Antibody Fv substitutions against a NifU N-terminal domain protein

The target was the NIF system FeS cluster assembly NifU N-terminal domain-containing protein from Gammaproteobacteria.

Target sequence: MTGDPYSPMVRQYFVRTSHAGDLPNAVSVALDQQGVHLRLAGTQENGRIQALRFRAWGCPHVIAACECFCDHYEGRPVPELSAFRAGDIMRKLSVPVEKTGRILVLEDAVRSLGRSFCDSSASPSS

Starting Fv: VH: QVQLVQSGAEVKKPGASVKVSCKASGYTPYSPGIHWVRQAPGQGLEWMGYINMIIGRTKYNEKFRGKATMTSDTSASTAYMELSSLRSDDTAVYYCARKIYFNNGLDYWGQGTTVTVSS VL: DIVMTQSPSTLSASVGDRVTITCKASQDIINELAWYQQKPGKAPKLLISDTSKLASGVPSRFSGSGSGTEFTLTISSLQPDDFATYFCQQEDIFSWTFGQGTKLEIK

Every structure and outcome here was predicted by computer, and none was measured at the bench.

Mutant 1 combined P to S at position H:29 with I to V at position L:93 (H: and L: mark the sequentially numbered heavy and light chains; unprefixed residues are the target's). H:P29 had grazed P77 and E80, while L:I93 in CDR-L3 rested on Q12 and Y13. Once both substitutions were introduced, the predicted interaction strengthened, making this the template, the best design so far. H:S29 stayed peripheral, and L:V93 kept both partners and added M9, so valine may have fitted this helix better.

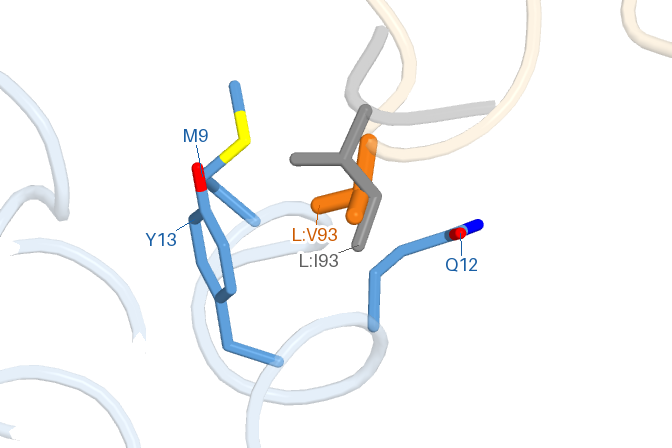
I to V at position L:93 beside M9, Q12 and Y13, with the old side chain gray, the new one orange and target residues blue. These views use one predicted model apiece and draw its polar contacts as dashes; the description keeps to bonds found in a majority of the models.

Mutant 2 paired Y to Q at position H:30, which had brushed E80, with I to L at position H:55, which lay against Q50 and E74. Modeling suggested that the binder lost a great deal of affinity, and the template stood. No reliable pose emerged, so contacts could not explain the loss.

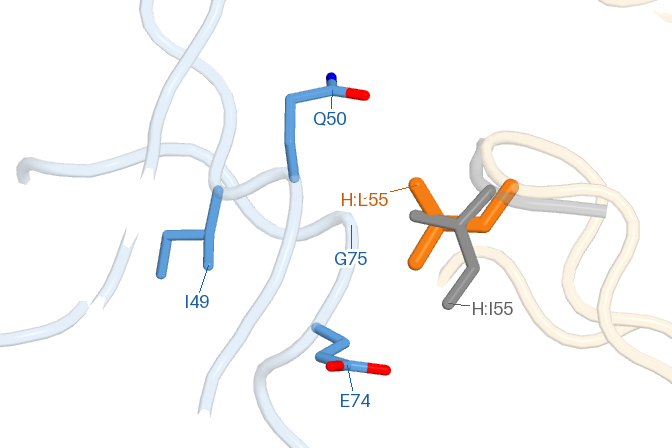
I to L at position H:55, near Q50 and E74.

Mutant 3 carried S to R at position H:31 and D to R at position L:92. The serine had just reached R76, and the aspartate hydrogen-bonded to Q12. Relative to the template, the pair greatly weakened the predicted association and was dropped. The complex could not be placed with confidence, though added positive charge plausibly clashed with a surface bearing R16 and R76.

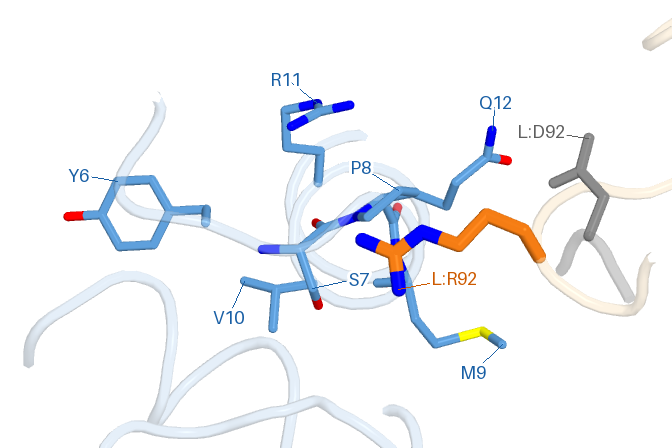
D to R at position L:92, overlaid on the earlier pose beside Y6 through Q12.

Mutant 4 made G to K at position H:33 in CDR-H1 and Y to F at position H:101 in CDR-H3. The glycine had no stable partner, and the tyrosine leaned on R76. These substitutions left the modeled hold on the target tighter and entered the template. H:K33 formed a salt bridge and a backbone hydrogen bond with D71, which lost its bridge to H:K59. H:F101 only skimmed R76, and L:D92 settled against Q12. The lysine offered a likely explanation, but it was never tested alone.

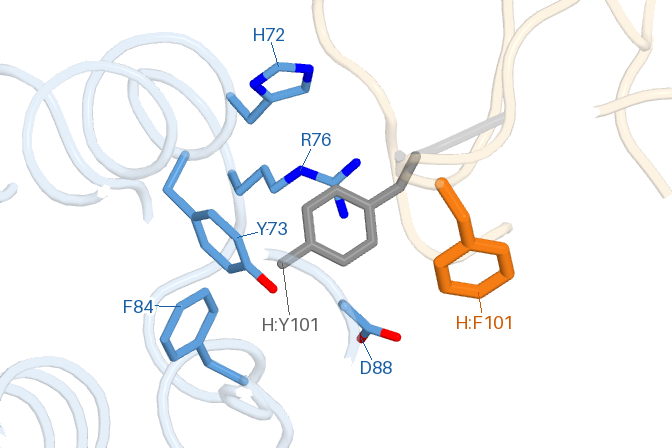
Y to F at position H:101, near H72, Y73 and R76.

Mutant 5 brought K to R at position H:33, the partner of D71, and I to H at position H:54, which sat on R48 and G75 from CDR-H2. Its predicted binding fell far short of the template's, so neither was kept. H:R33 preserved both bonds to D71, while H:H54 hydrogen-bonded to R48 but left G75. Perhaps a polar ring suited this spot less than a compact aliphatic group, although the bulkier arginine could also have mattered.

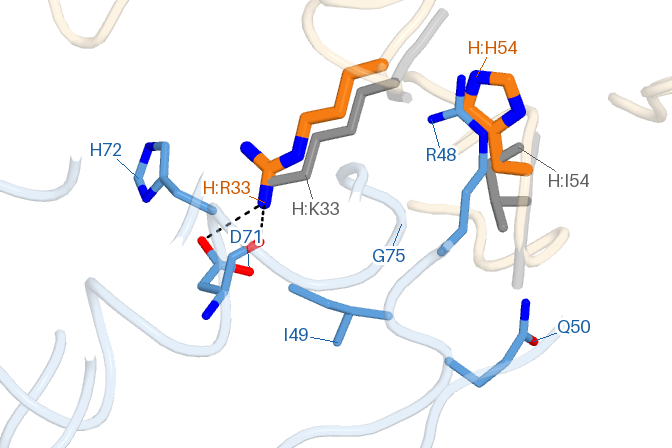
I to H at position H:54 and K to R at position H:33, with R48, D71 and G75.

Mutant 6 tried I to V at position H:54, over R48 and G75, and N to S at position H:103, which had hydrogen-bonded to R91. At a glance, the prediction was that this helped binding, and it became the template. H:V54 kept both contacts, while H:S103 made no steady one. L:V93 lost M9, and K92 lost both its bridge to L:E91 and its proximity to H:K99. Reduced repulsion may have contributed, but the contacts gave no clear reason.

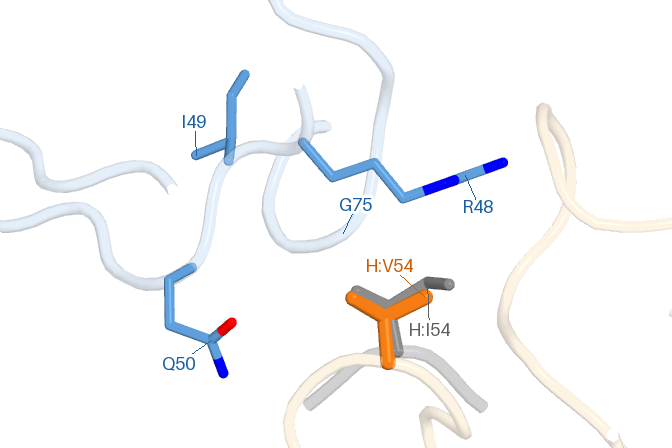
I to V at position H:54, beside R48 and G75.

Mutant 7 joined I to L at position H:55, against Q50 and E74, with F to Y at position L:94, against R16. With these in place, the computed interaction weakened, and the template was retained. H:L55 kept its partners, L:Y94 added Q12 and L:V93 regained M9, but H:R57 stopped packing against H19. Leucine's different branching might have disturbed CDR-H2.

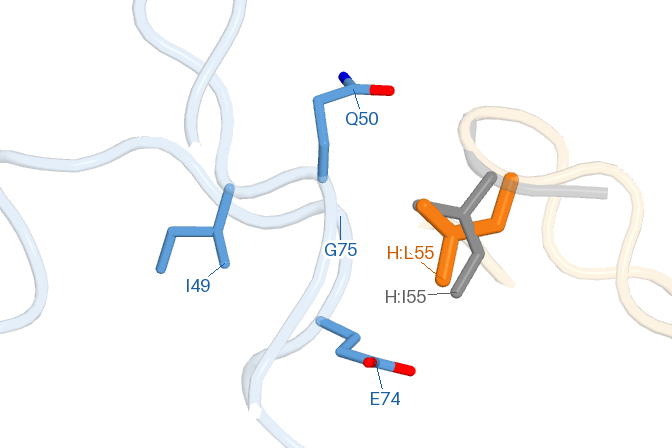
I to L at position H:55, with I49, Q50, E74 and G75.

Mutant 8 had V to I at position H:54 and F to Y at position H:102. The valine touched R48 and G75; the phenylalanine nestled among H72, D88, I89 and K92. The binder lost affinity in the model, and both were discarded. H:I54 matched valine's contacts, whereas H:Y102 kept its backbone hydrogen bond to K92 but no longer packed against I89 or K92. The hydroxyl may have been awkward to bury.

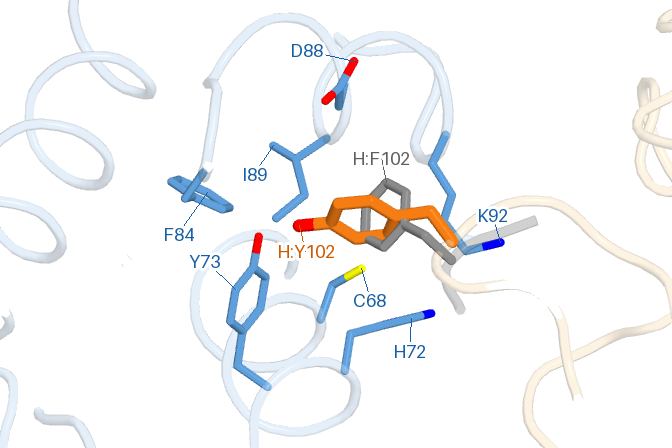
F to Y at position H:102, among H72, D88, I89 and K92.

Mutant 9 altered CDR-H1 with T to Y at position H:28, which had no lasting contact, and P to A at position H:32, which covered G75 and R76. The predicted association was about the same, so the template stayed. H:Y28 grazed R48 and H:A32 fell out of contact. Either the proline contributed little or the two changes offset each other.

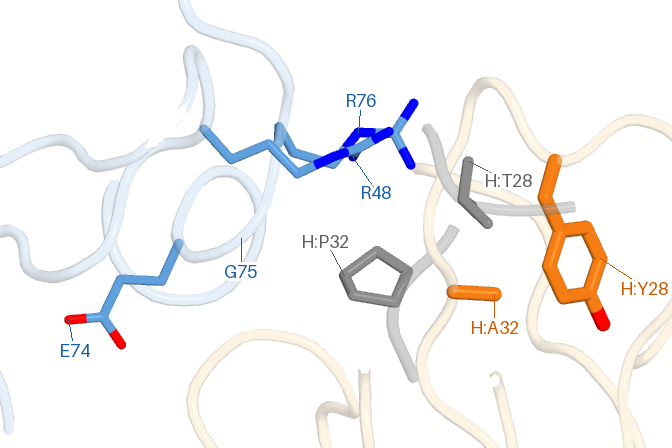
P to A at position H:32 and T to Y at position H:28, near R48, G75 and R76.

Mutant 10 combined F to L at position H:102, among H72, D88, I89 and K92, with I to D at position L:30, which met P8 from CDR-L1. The pair tightened the predicted hold on the target and was carried forward. H:L102 retained H72, D88 and the backbone bond to K92. L:D30 kept P8 and gained a hydrogen bond to S94, and L:E91 bridged to K92 again, although H:K99 also drew near. The added polar bonds may have outweighed the reduced packing.

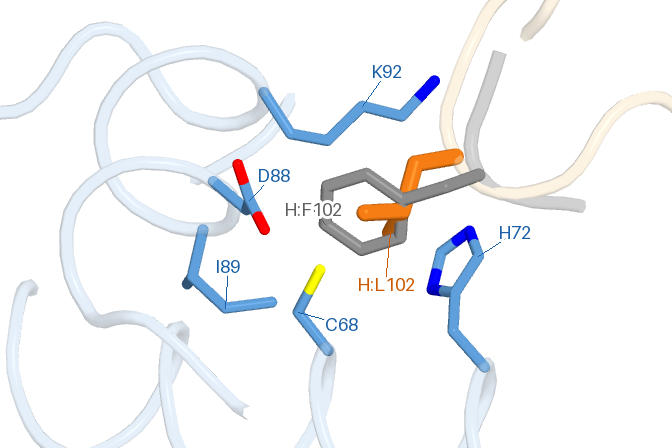
F to L at position H:102, among H72, D88, I89 and K92.

Mutant 11 made I to T at position H:55, on Q50 and E74, and R to K at position H:57. That arginine hydrogen-bonded to H19 and bridged to E74, close to the like-charged R53. Predicted binding roughly paralleled that of the template, which remained in use. Both new residues reproduced the old contacts, suggesting that a beta-branched side chain and a positive charge sufficed.

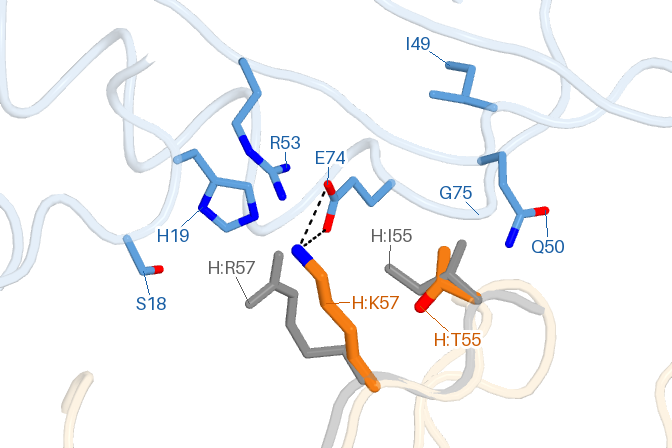
I to T at position H:55 and R to K at position H:57, with H19, Q50, R53 and E74.

Mutant 12 carried Y to T at position H:30 and N to K at position H:104. The tyrosine had lightly touched R48 and R76, and the asparagine K92. The short answer from the prediction was that binding suffered badly, so both were dropped. H:T30 made a backbone hydrogen bond with R76, H:K104 found no stable partner, and L:D28 lost P8. Another positive charge near K92, or loss of the aromatic ring, could have been responsible.

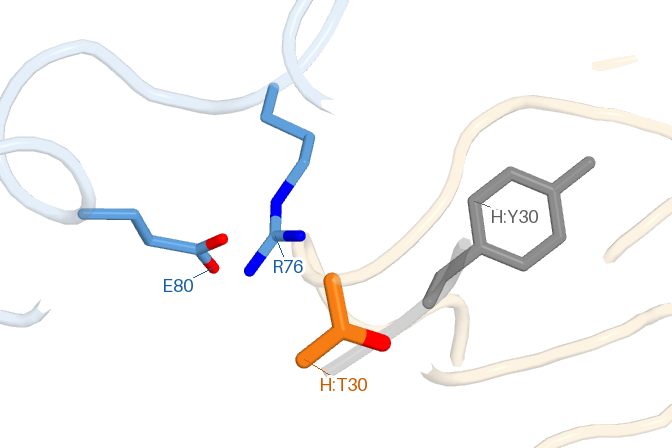
Y to T at position H:30 near R76 and E80, with the old binder overlaid on the new pose.

Mutant 13 paired F to Y at position H:101, by then resting on H72, Y73 and R76, with V to S at position L:93, on M9, Q12 and Y13. Once they were introduced, the modeled interaction weakened, leaving the template unchanged. H:Y101 kept its partners, while L:S93 held only Y13 and its backbone bond to Q12. Elsewhere, H:P32 lost R76 and H:L102 gained packing with K92. Thinner hydrophobic cover from serine was a plausible cause, though the tyrosine could not be excluded.

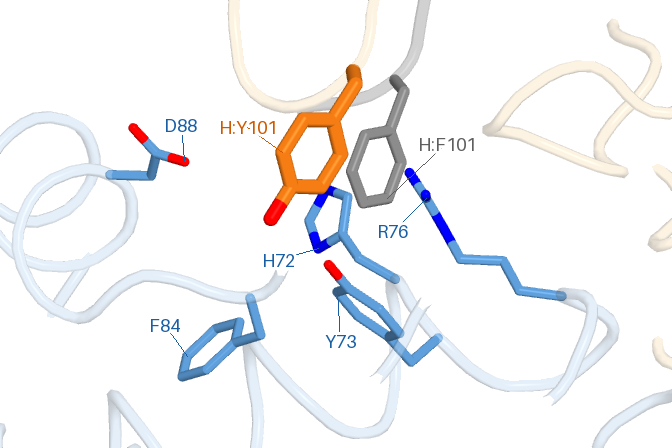
F to Y at position H:101, beside H72, Y73 and R76.

Mutant 14 tried Y to F at position H:30, at the fringe of R48 and R76, and L to W at position H:102, against H72 and D88. Modeling suggested that the binder roughly retained its affinity, and the template was kept. H:F30 leaned on R48, H:W102 extended its packing to C68, Y73, F84, I89 and K92, and H:K99 no longer sat near K92. The pocket apparently had room for a large ring, but the contacts did not explain why filling it brought no net gain.

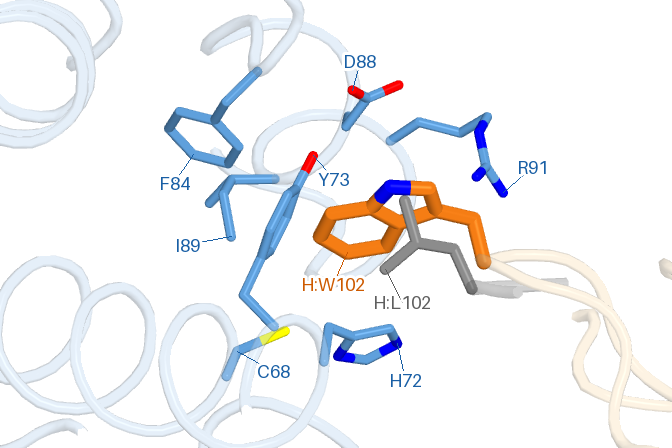
L to W at position H:102, among C68, H72, Y73, F84, D88 and I89.

Mutant 10 was best overall, with a confidently modeled interface and far better predicted binding than the start.

Its sequence: VH: QVQLVQSGAEVKKPGASVKVSCKASGYTSYSPKIHWVRQAPGQGLEWMGYINMVIGRTKYNEKFRGKATMTSDTSASTAYMELSSLRSDDTAVYYCARKIFLSNGLDYWGQGTTVTVSS VL: DIVMTQSPSTLSASVGDRVTITCKASQDIDNELAWYQQKPGKAPKLLISDTSKLASGVPSRFSGSGSGTEFTLTISSLQPDDFATYFCQQEDVFSWTFGQGTKLEIK

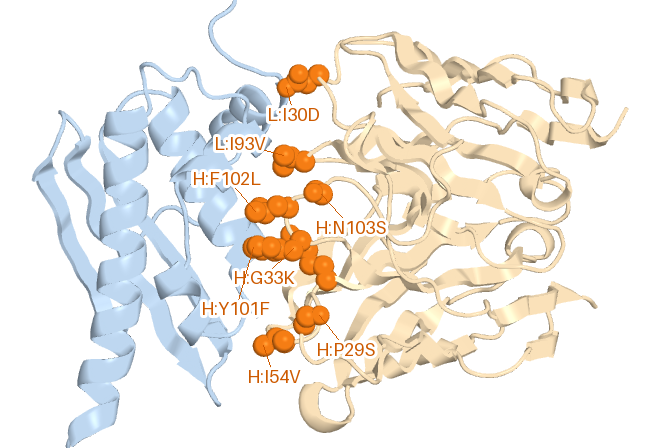
The whole final complex, with the target pale blue, the binder pale orange and side chains that differ from the start as orange spheres.

Since substitutions came in pairs, preferences at single positions remained inferences. On the heavy chain, the predictions favored lysine at H:33 facing D71, valine at H:54 over R48 and G75, a beta-branched residue at H:55, and a positive residue at H:57 that joined H:N52 in holding E74. They also favored an aromatic ring at H:30, phenylalanine at H:101, and leucine or tryptophan at H:102 against H72 and D88. On the light chain, they favored aspartate at L:30 for S94, L:D92, L:V93 and L:F94 along the stretch from M9 to R16, and the acidic L:E32 and L:E91 around K92.

The predictions argued against new positive charges at H:31, H:104 or L:92, arginine at H:33 together with histidine at H:54, leucine at H:55, serine at L:93, and tyrosine at H:101, H:102 or L:94.